Researcher: The surface this nanobody covers on bacterial holo-[acyl-carrier-protein] synthase is largely helical, with loops alongside, and mixes leucines and alanines with charged side chains.

The target sequence is: MLHCGVDIVEIERVRRCLENPRFLARCFTEGERALLASRRHPAETAAGIWAAKEAFVKALGTGFRGVGFQDISVLRDRRGKPVLSLSPRAQALAGGGAIDVSISHDRTQAVAFVVML

The starting nanobody is: EVQLLESGGGLVQPGGSLRLSCAASGFTFDEYGMSWVRQAPGKGPEWVSGINYDGRYKYYADSVKGRFTISRDNSKNTLYLQMNSLRAEDTAVYYCARLDRYNLYPLYDYRGQGTLVTVSS

Folding the sequences together gives this model.
Amino acid sequence: MLHCGVDIVEIERVRRCLENPRFLARCFTEGERALLASRRHPAETAAGIWAAKEAFVKALGTGFRGVGFQDISVLRDRRGKPVLSLSPRAQALAGGGAIDVSISHDRTQAVAFVVML
Amino acid sequence: EVQLLESGGGLVQPGGSLRLSCAASGFTFDEYGMSWVRQAPGKGPEWVSGINYDGRYKYYADSVKGRFTISRDNSKNTLYLQMNSLRAEDTAVYYCARLDRYNLYPLYDYRGQGTLVTVSS
Repeated sequence: MLHCGVDIVEIERVRRCLENPRFLARCFTEGERALLASRRHPAETAAGIWAAKEAFVKALGTGFRGVGFQDISVLRDRRGKPVLSLSPRAQALAGGGAIDVSISHDRTQAVAFVVML
Repeated sequence: EVQLLESGGGLVQPGGSLRLSCAASGFTFDEYGMSWVRQAPGKGPEWVSGINYDGRYKYYADSVKGRFTISRDNSKNTLYLQMNSLRAEDTAVYYCARLDRYNLYPLYDYRGQGTLVTVSS
């Protein structure tokens, strides 16, 4: 059965998170923090990551009660394409099917779409 | 030509401190994010810390958070890493690295020759 989720996030909301070290450590995995350090405009990238995590949780159907922000990493492959990397806990909840993600943004908002088989 | 020259490594006892410096030249330093990457003997490179181009945002690996502080002085084209409460597992060659603005490389597009940090009784 195909499952999907979509989320739209205001970039400025996430930008305030980047200015708070406690939220930065709670909201983003180590790999994501490394990625953000490379970006001239990290708020756009961070908003895309946040939207992707929300979209994943919507596709899963459990909300964040079964999985947290640290259980989901939204990283890049060599071509710059977003990829999801899941903790064993998140992977168990998602099952063994294929998962993919797409992220886009404009000046003010980021959107992410997650598909699960 | 991009040059990154690390200094400040050495031998230190557990619990001690060191401050690493990286002198940058050959590019417009204040246009690039910078990072520290370390490599212990027999292991792959490990990202340690990153700082964005103007120093506003600082990022740390979980293993060093609370103990290490990254900083930069764009007027001197210099990157720093203050390392406190050092542990044996911090032993590695530490590399100053320039972050790729186009995200074509997973850790950095250029790095220096490295400076050795040894934490040992």

Modeller: All structures and binding outcomes here are computational estimates, and none has been measured. Numbering runs sequentially along each chain, following no antibody scheme. Each round mutates the template, meaning the best design so far.

Researcher: Is G33N/K58E/Y59R deleterious to predicted binding?

Modeller: Yes, deleterious. In the template, binder Tyr59 in CDR2 rests against target Leu24, Arg33, Leu36 and Ala37, while binder Gly33 and Lys58 only graze the surface. The variant cannot be placed reliably. Losing the aromatic ring is a plausible cause, but the mutations cannot be judged separately.

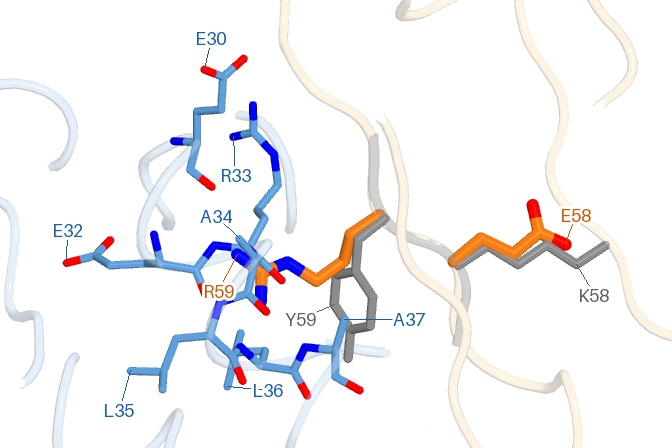
Y59R and K58E are overlaid on the earlier pose near target Glu30, Arg33 and Leu36, with old side chains gray, new ones orange and target residues blue. In every panel, a dashed line is a polar contact in that particular model; the discussion ignores those that don't recur across predictions.

Researcher: True or false: relative to the template, L99G would favor binding.

Modeller: True, as predicted, and it becomes the template. Binder Leu99 in CDR3 lies against target Ala37 and Ser38, whereas glycine just brushes Ser38. Reduced contact does not itself explain the gain.

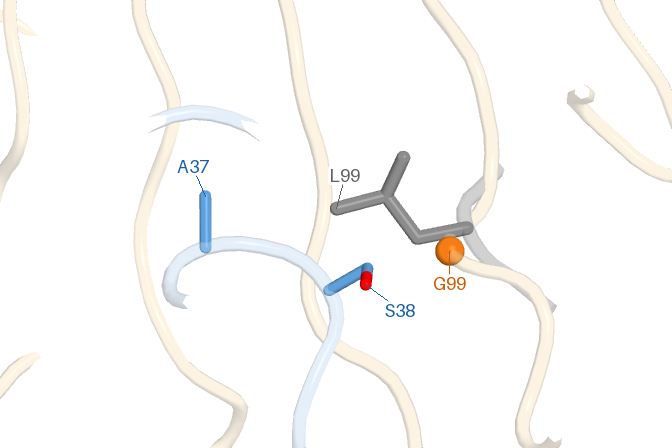
L99G is shown beside target Ala37 and Ser38.

Researcher: True or false: the Y53P variant binds less tightly than the template.

Modeller: False; it is predicted to bind more tightly, and is carried forward. Either residue at this CDR2 position leans on target Arg40, and binder Leu107 gains contact with target Ala34. Proline restricts the backbone, so it may hold the loop in a shape that seats the nanobody better.

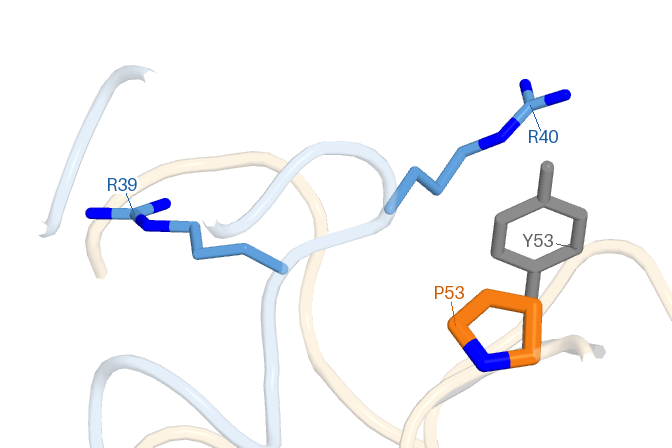
Y53P is shown with target Arg39 and Arg40.

Researcher: Does D100S sacrifice binding strength?

Modeller: No, predicted strength improves, and the mutation is kept. Binder Asp100 in CDR3 skims target Ser38 and Arg39; serine skims only Ser38. Elsewhere, binder Tyr105 now meets target Arg78, while binder Tyr57 loses a hydrogen bond to the backbone of target Arg15. The benefit may be indirect, through how CDR3 settles.

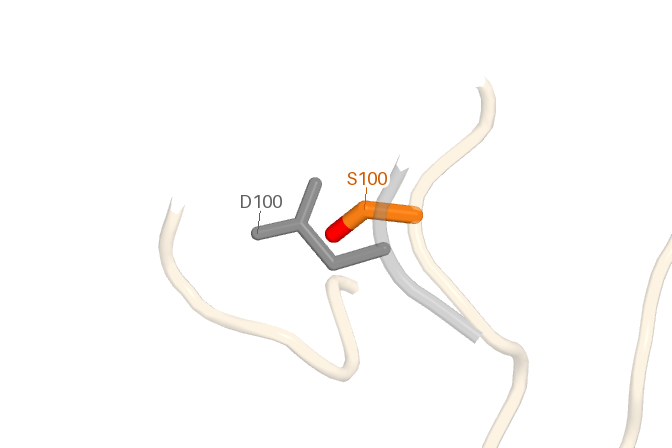
D100S is shown with no target residue near enough to draw.

Researcher: Is Y105R deleterious to binding?

Modeller: Yes, it is predicted to be. Binder Tyr105 in CDR3 lies against target Asp77 and Arg78, and arginine retains only Arg78. It might have paired with the aspartate, but instead sits beside another positive charge, which probably suits it poorly.

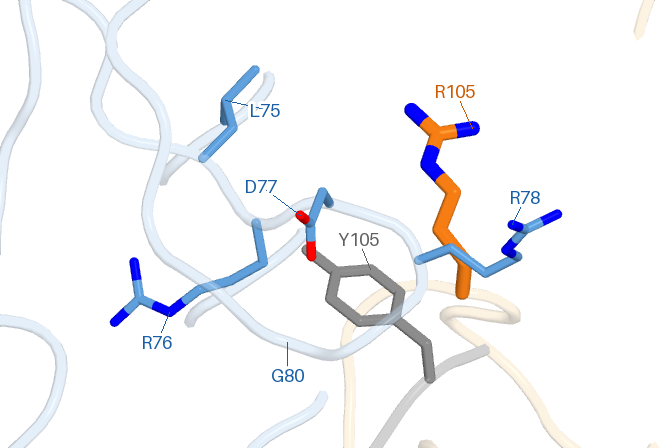
Y105R is shown near target Arg76, Asp77 and Arg78.

Researcher: True or false: G99L would favor binding over the template.

Modeller: False; predicted binding is about unchanged, so glycine stays. Leucine recovers its contacts with target Ala37 and Ser38, and binder Asp30 gains a backbone hydrogen bond to target Arg40. Among other shifts, binder Ala61 leaves target Glu30. Since glycine wins the earlier comparison, the preference here seems to depend on the surrounding sequence.

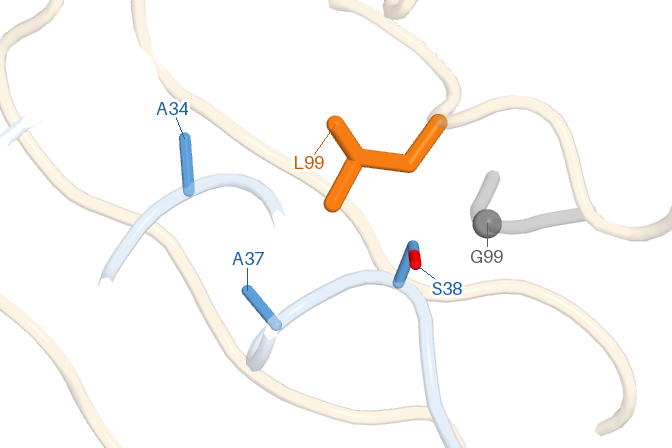
G99L is shown beside target Ala34, Ala37 and Ser38.

Researcher: True or false: the Y105G variant binds less tightly than the template.

Modeller: True, in the prediction. Without the ring that covers target Asp77 and Arg78, the binder's glycine hardly reaches Arg78. In this template, nothing appears to make up for that loss.

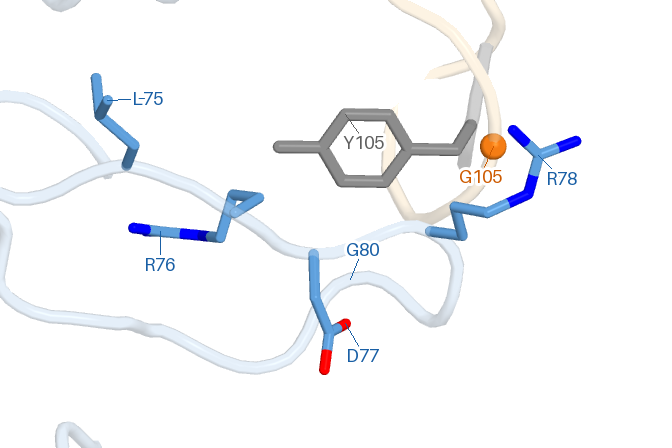
Y105G is shown with target Asp77, Arg78 and Gly80.

Researcher: Does S35K/Y57R/N103S sacrifice binding strength?

Modeller: Yes, predicted strength falls sharply. In the template, binder Tyr57 covers target Leu18, Glu19 and Pro42, binder Asn103 hydrogen-bonds to target Arg39, and binder Ser35 grazes target Ala37. No dependable complex emerges for the variant. Lost packing, a lost bond or added positive charge near an arginine-rich surface could each contribute.

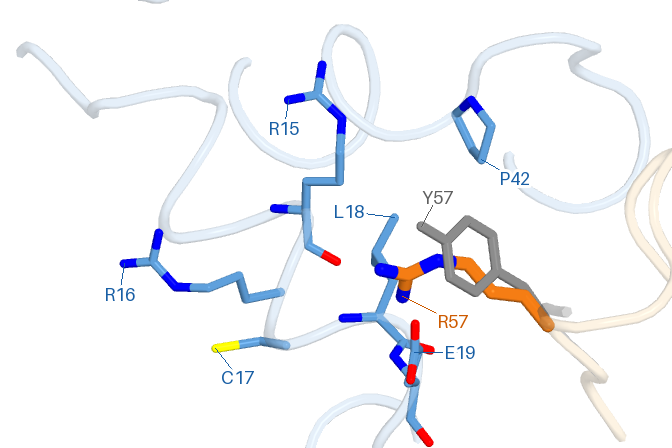
Y57R is overlaid on the earlier pose near target Leu18, Glu19 and Pro42.

Researcher: Is Y105H deleterious to binding?

Modeller: Yes, computed binding weakens. Histidine makes no lasting contact where the binder's tyrosine meets target Asp77 and Arg78, and binder Ala61 loses touch with target Glu30. A smaller, more polar ring seems a poor substitute.

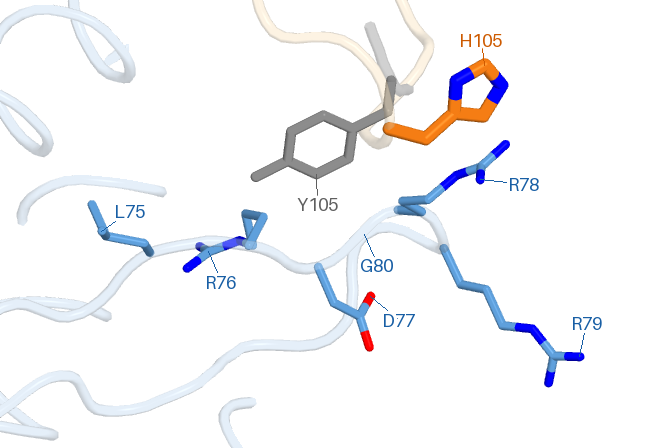
Y105H is shown near target Asp77, Arg78 and Arg79.

Researcher: True or false: relative to the template, R56L/Y59R/Y108R would favor binding.

Modeller: False; it is expected to disfavor binding greatly. The mutations remove binder Arg56, which forms a salt bridge with target Glu19, along with the broadly packed binder Tyr59. They also replace binder Tyr108, which touches target Ser38 and hydrogen-bonds to the backbone of target Ala34. The variant's placement is uncertain, and the blame cannot be divided.

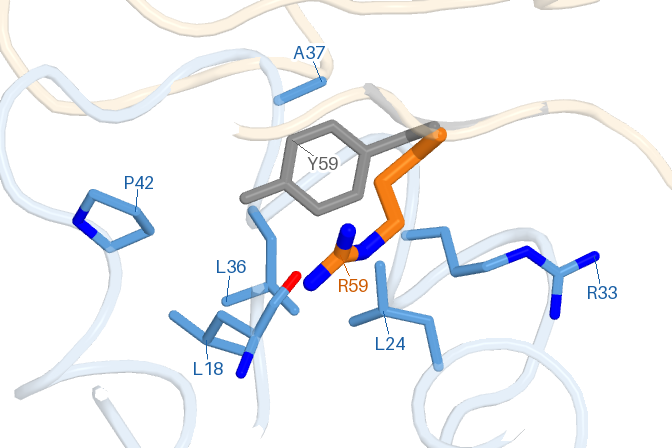
Y59R is overlaid on the earlier pose among target Leu24, Arg33, Leu36 and Ala37.

Researcher: True or false: the E31W variant binds less tightly than the template.

Modeller: True, as modelled. Both side chains at this CDR1 position rest on target Arg40, so the contacts leave the drop unexplained. Glutamate's negative charge may simply suit that arginine better than a bulky neutral ring does.

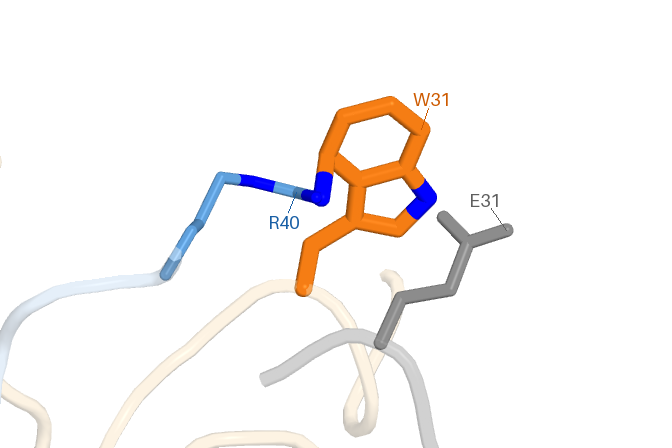
E31W is shown beside target Arg40.

Researcher: Does R56E sacrifice binding strength?

Modeller: Yes, predicted strength is lost. Binder Arg56 in CDR2 pairs with target Glu19, while glutamate finds no stable partner, presumably because like charges repel. Binder Tyr57 also loses contact with that target glutamate. New hydrogen bonds from binder Asp30 and Asn52 to target Arg40 apparently do not compensate.

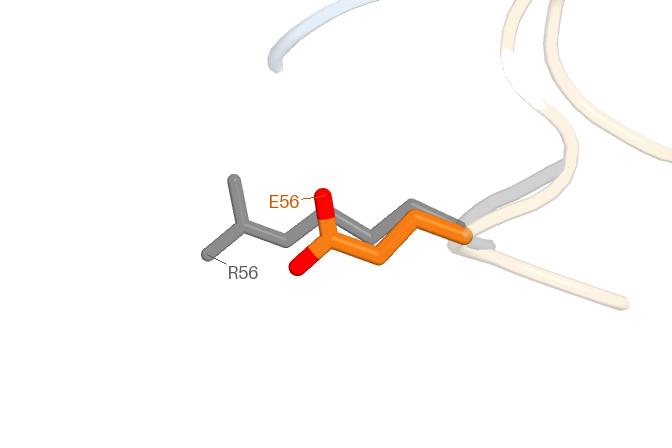
R56E is shown with the old binder overlaid on the new pose and no target residue near enough to draw.

Researcher: Is N103W deleterious to binding?

Modeller: Yes, severely so in the prediction. Binder Asn103 in CDR3 both touches target Arg39 and hydrogen-bonds to it; tryptophan keeps the contact but loses the bond. Asparagine has a side-chain oxygen that can accept a hydrogen bond from arginine, which tryptophan lacks. The bulk may also shift the binder, as its Ala61 parts from target Glu30.

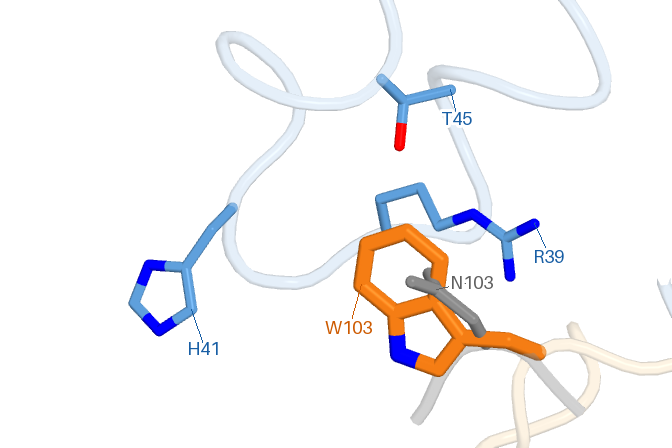
N103W is shown with target Arg39, His41 and Thr45.

Researcher: True or false: G50F would favor binding over the template.

Modeller: False; modelled binding is far worse. Binder Gly50 in CDR2 lightly touches target Ala37, and the phenylalanine variant has no trustworthy pose. There is probably too little room for a ring against this helix.

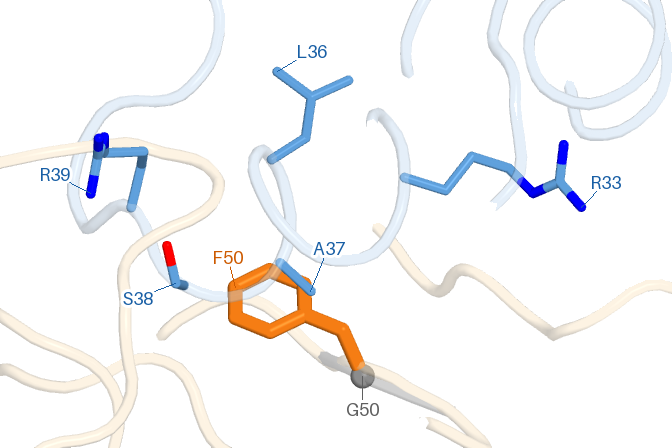
G50F is overlaid on the earlier pose near target Arg33, Leu36 and Ala37.

Researcher: True or false: the Y57N/N103W/Y105W variant binds less tightly than the template.

Modeller: True, much less tightly by prediction. The binder gives up Tyr57 over target Leu18, Glu19 and Pro42, Asn103 at target Arg39, and Tyr105 at target Asp77 and Arg78. The new contacts cannot be assigned reliably. N103W is very damaging alone and could suffice, leaving the other mutations' effects unknown.

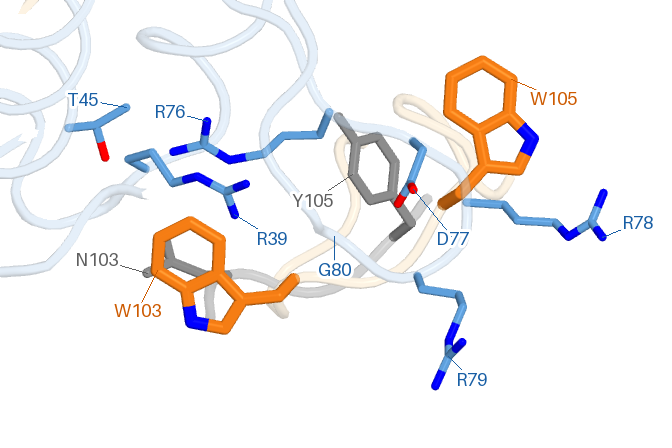
Y105W and N103W are shown near target Arg39, Asp77 and Arg78.

Researcher: Does Y59I/N103Q/Y108W sacrifice binding strength?

Modeller: Yes, a great deal of predicted strength. Each replacement keeps some of the old chemistry, yet no convincing complex forms. Exact shape and reach may matter where binder Tyr59 covers target Leu24 and Leu36, or where binder Asn103 and Tyr108 hydrogen-bond to target Arg39 and Ala34.

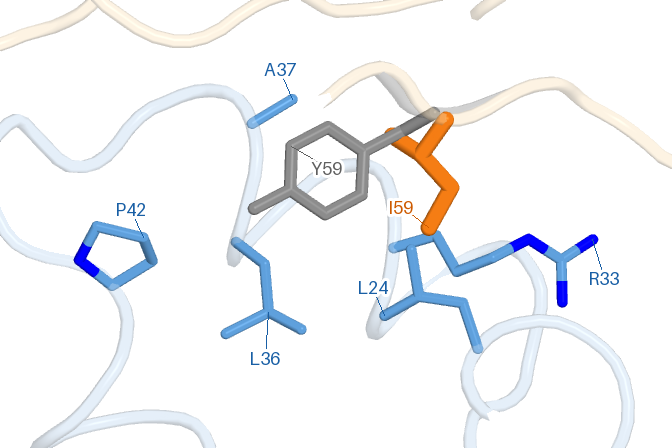
Y59I is overlaid on the earlier pose beside target Leu24, Arg33 and Leu36.

Researcher: Is Y59K deleterious to binding?

Modeller: Yes, it is predicted to be highly deleterious. This isolates binder Tyr59, and with lysine there the nanobody finds no clear seat. A flexible, charged chain is probably a poor replacement for a flat ring against target Leu24, Leu36 and Ala37, especially beside the target's positive Arg33.

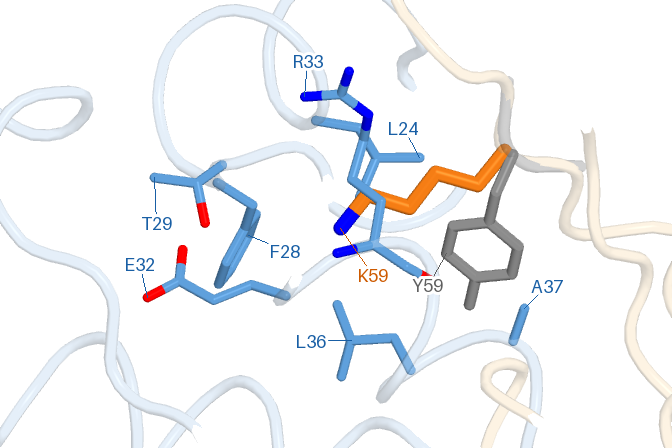
Y59K is overlaid on the earlier pose among target Leu24, Arg33, Leu36 and Ala37.

Researcher: True or false: relative to the template, G99L/L104Y/Y105G would favor binding.

Modeller: True, by a large predicted margin, and it becomes the template. Binder Leu99 again lies against target Ala37 and Ser38. Where binder Leu104 only brushes target Arg39, tyrosine rests on target Arg79. Binder Gly105 trades the ring's packing for a hydrogen bond between its backbone and that of target Arg78. Binder Asn52 also gains bonds to the backbone of target Leu36 and Ala37, and binder Asp30 one to target Arg40.

Alone, G99L is neutral and Y105G harmful, so glycine's flexibility may pay off when the neighboring tyrosine takes over the packing. L104Y never appears alone, so the credit belongs to the combination.

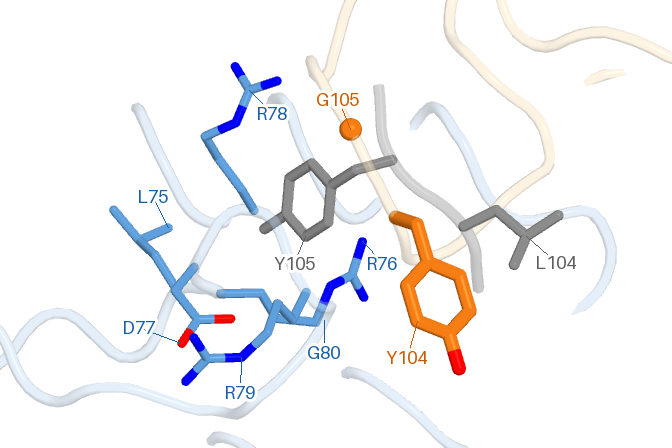
Y105G and L104Y are shown with target Asp77, Arg78 and Arg79.

Researcher: Which design ranks highest overall?

Modeller: That last variant, which differs from the start by Y53P/D100S/L104Y/Y105G. It is predicted to bind far better, with a confidently modelled interface.

Its sequence is: EVQLLESGGGLVQPGGSLRLSCAASGFTFDEYGMSWVRQAPGKGPEWVSGINPDGRYKYYADSVKGRFTISRDNSKNTLYLQMNSLRAEDTAVYYCARLSRYNYGPLYDYRGQGTLVTVSS

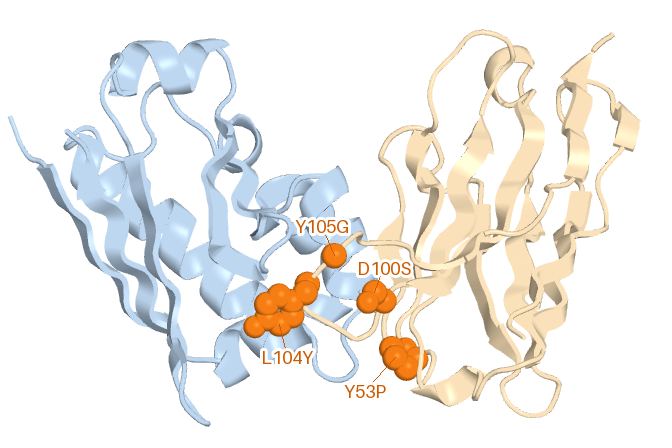
The whole complex shows the target in pale blue and the binder in pale orange, with Y53P/D100S/L104Y/Y105G as orange spheres.

Researcher: What does this target want from a binder?

Modeller: The predictions favor aromatic rings on the helices, most clearly binder Tyr59 over target Leu24, Arg33, Leu36 and Ala37. Binder Trp47 and Tyr57 extend that cover, and binder Asp62 forms a salt bridge with target Arg33, though none of these three is tested alone. They also favor matched polar partners: a positive binder Arg56 for target Glu19, and the small amide of binder Asn103 for target Arg39.

Near target Arg40, the binder fares better with Glu31 and Pro53. In its CDR3, the predictions favor Ser100 and the pairing of Tyr104 with Gly105 along target Arg78 and Arg79, accompanied by Leu99, whose value depends on context.

They argue against bulky rings at binder positions 31, 50 and 103, negative charge at 56, positive charge at 59, and replacing Tyr105 without accompanying changes in the loop.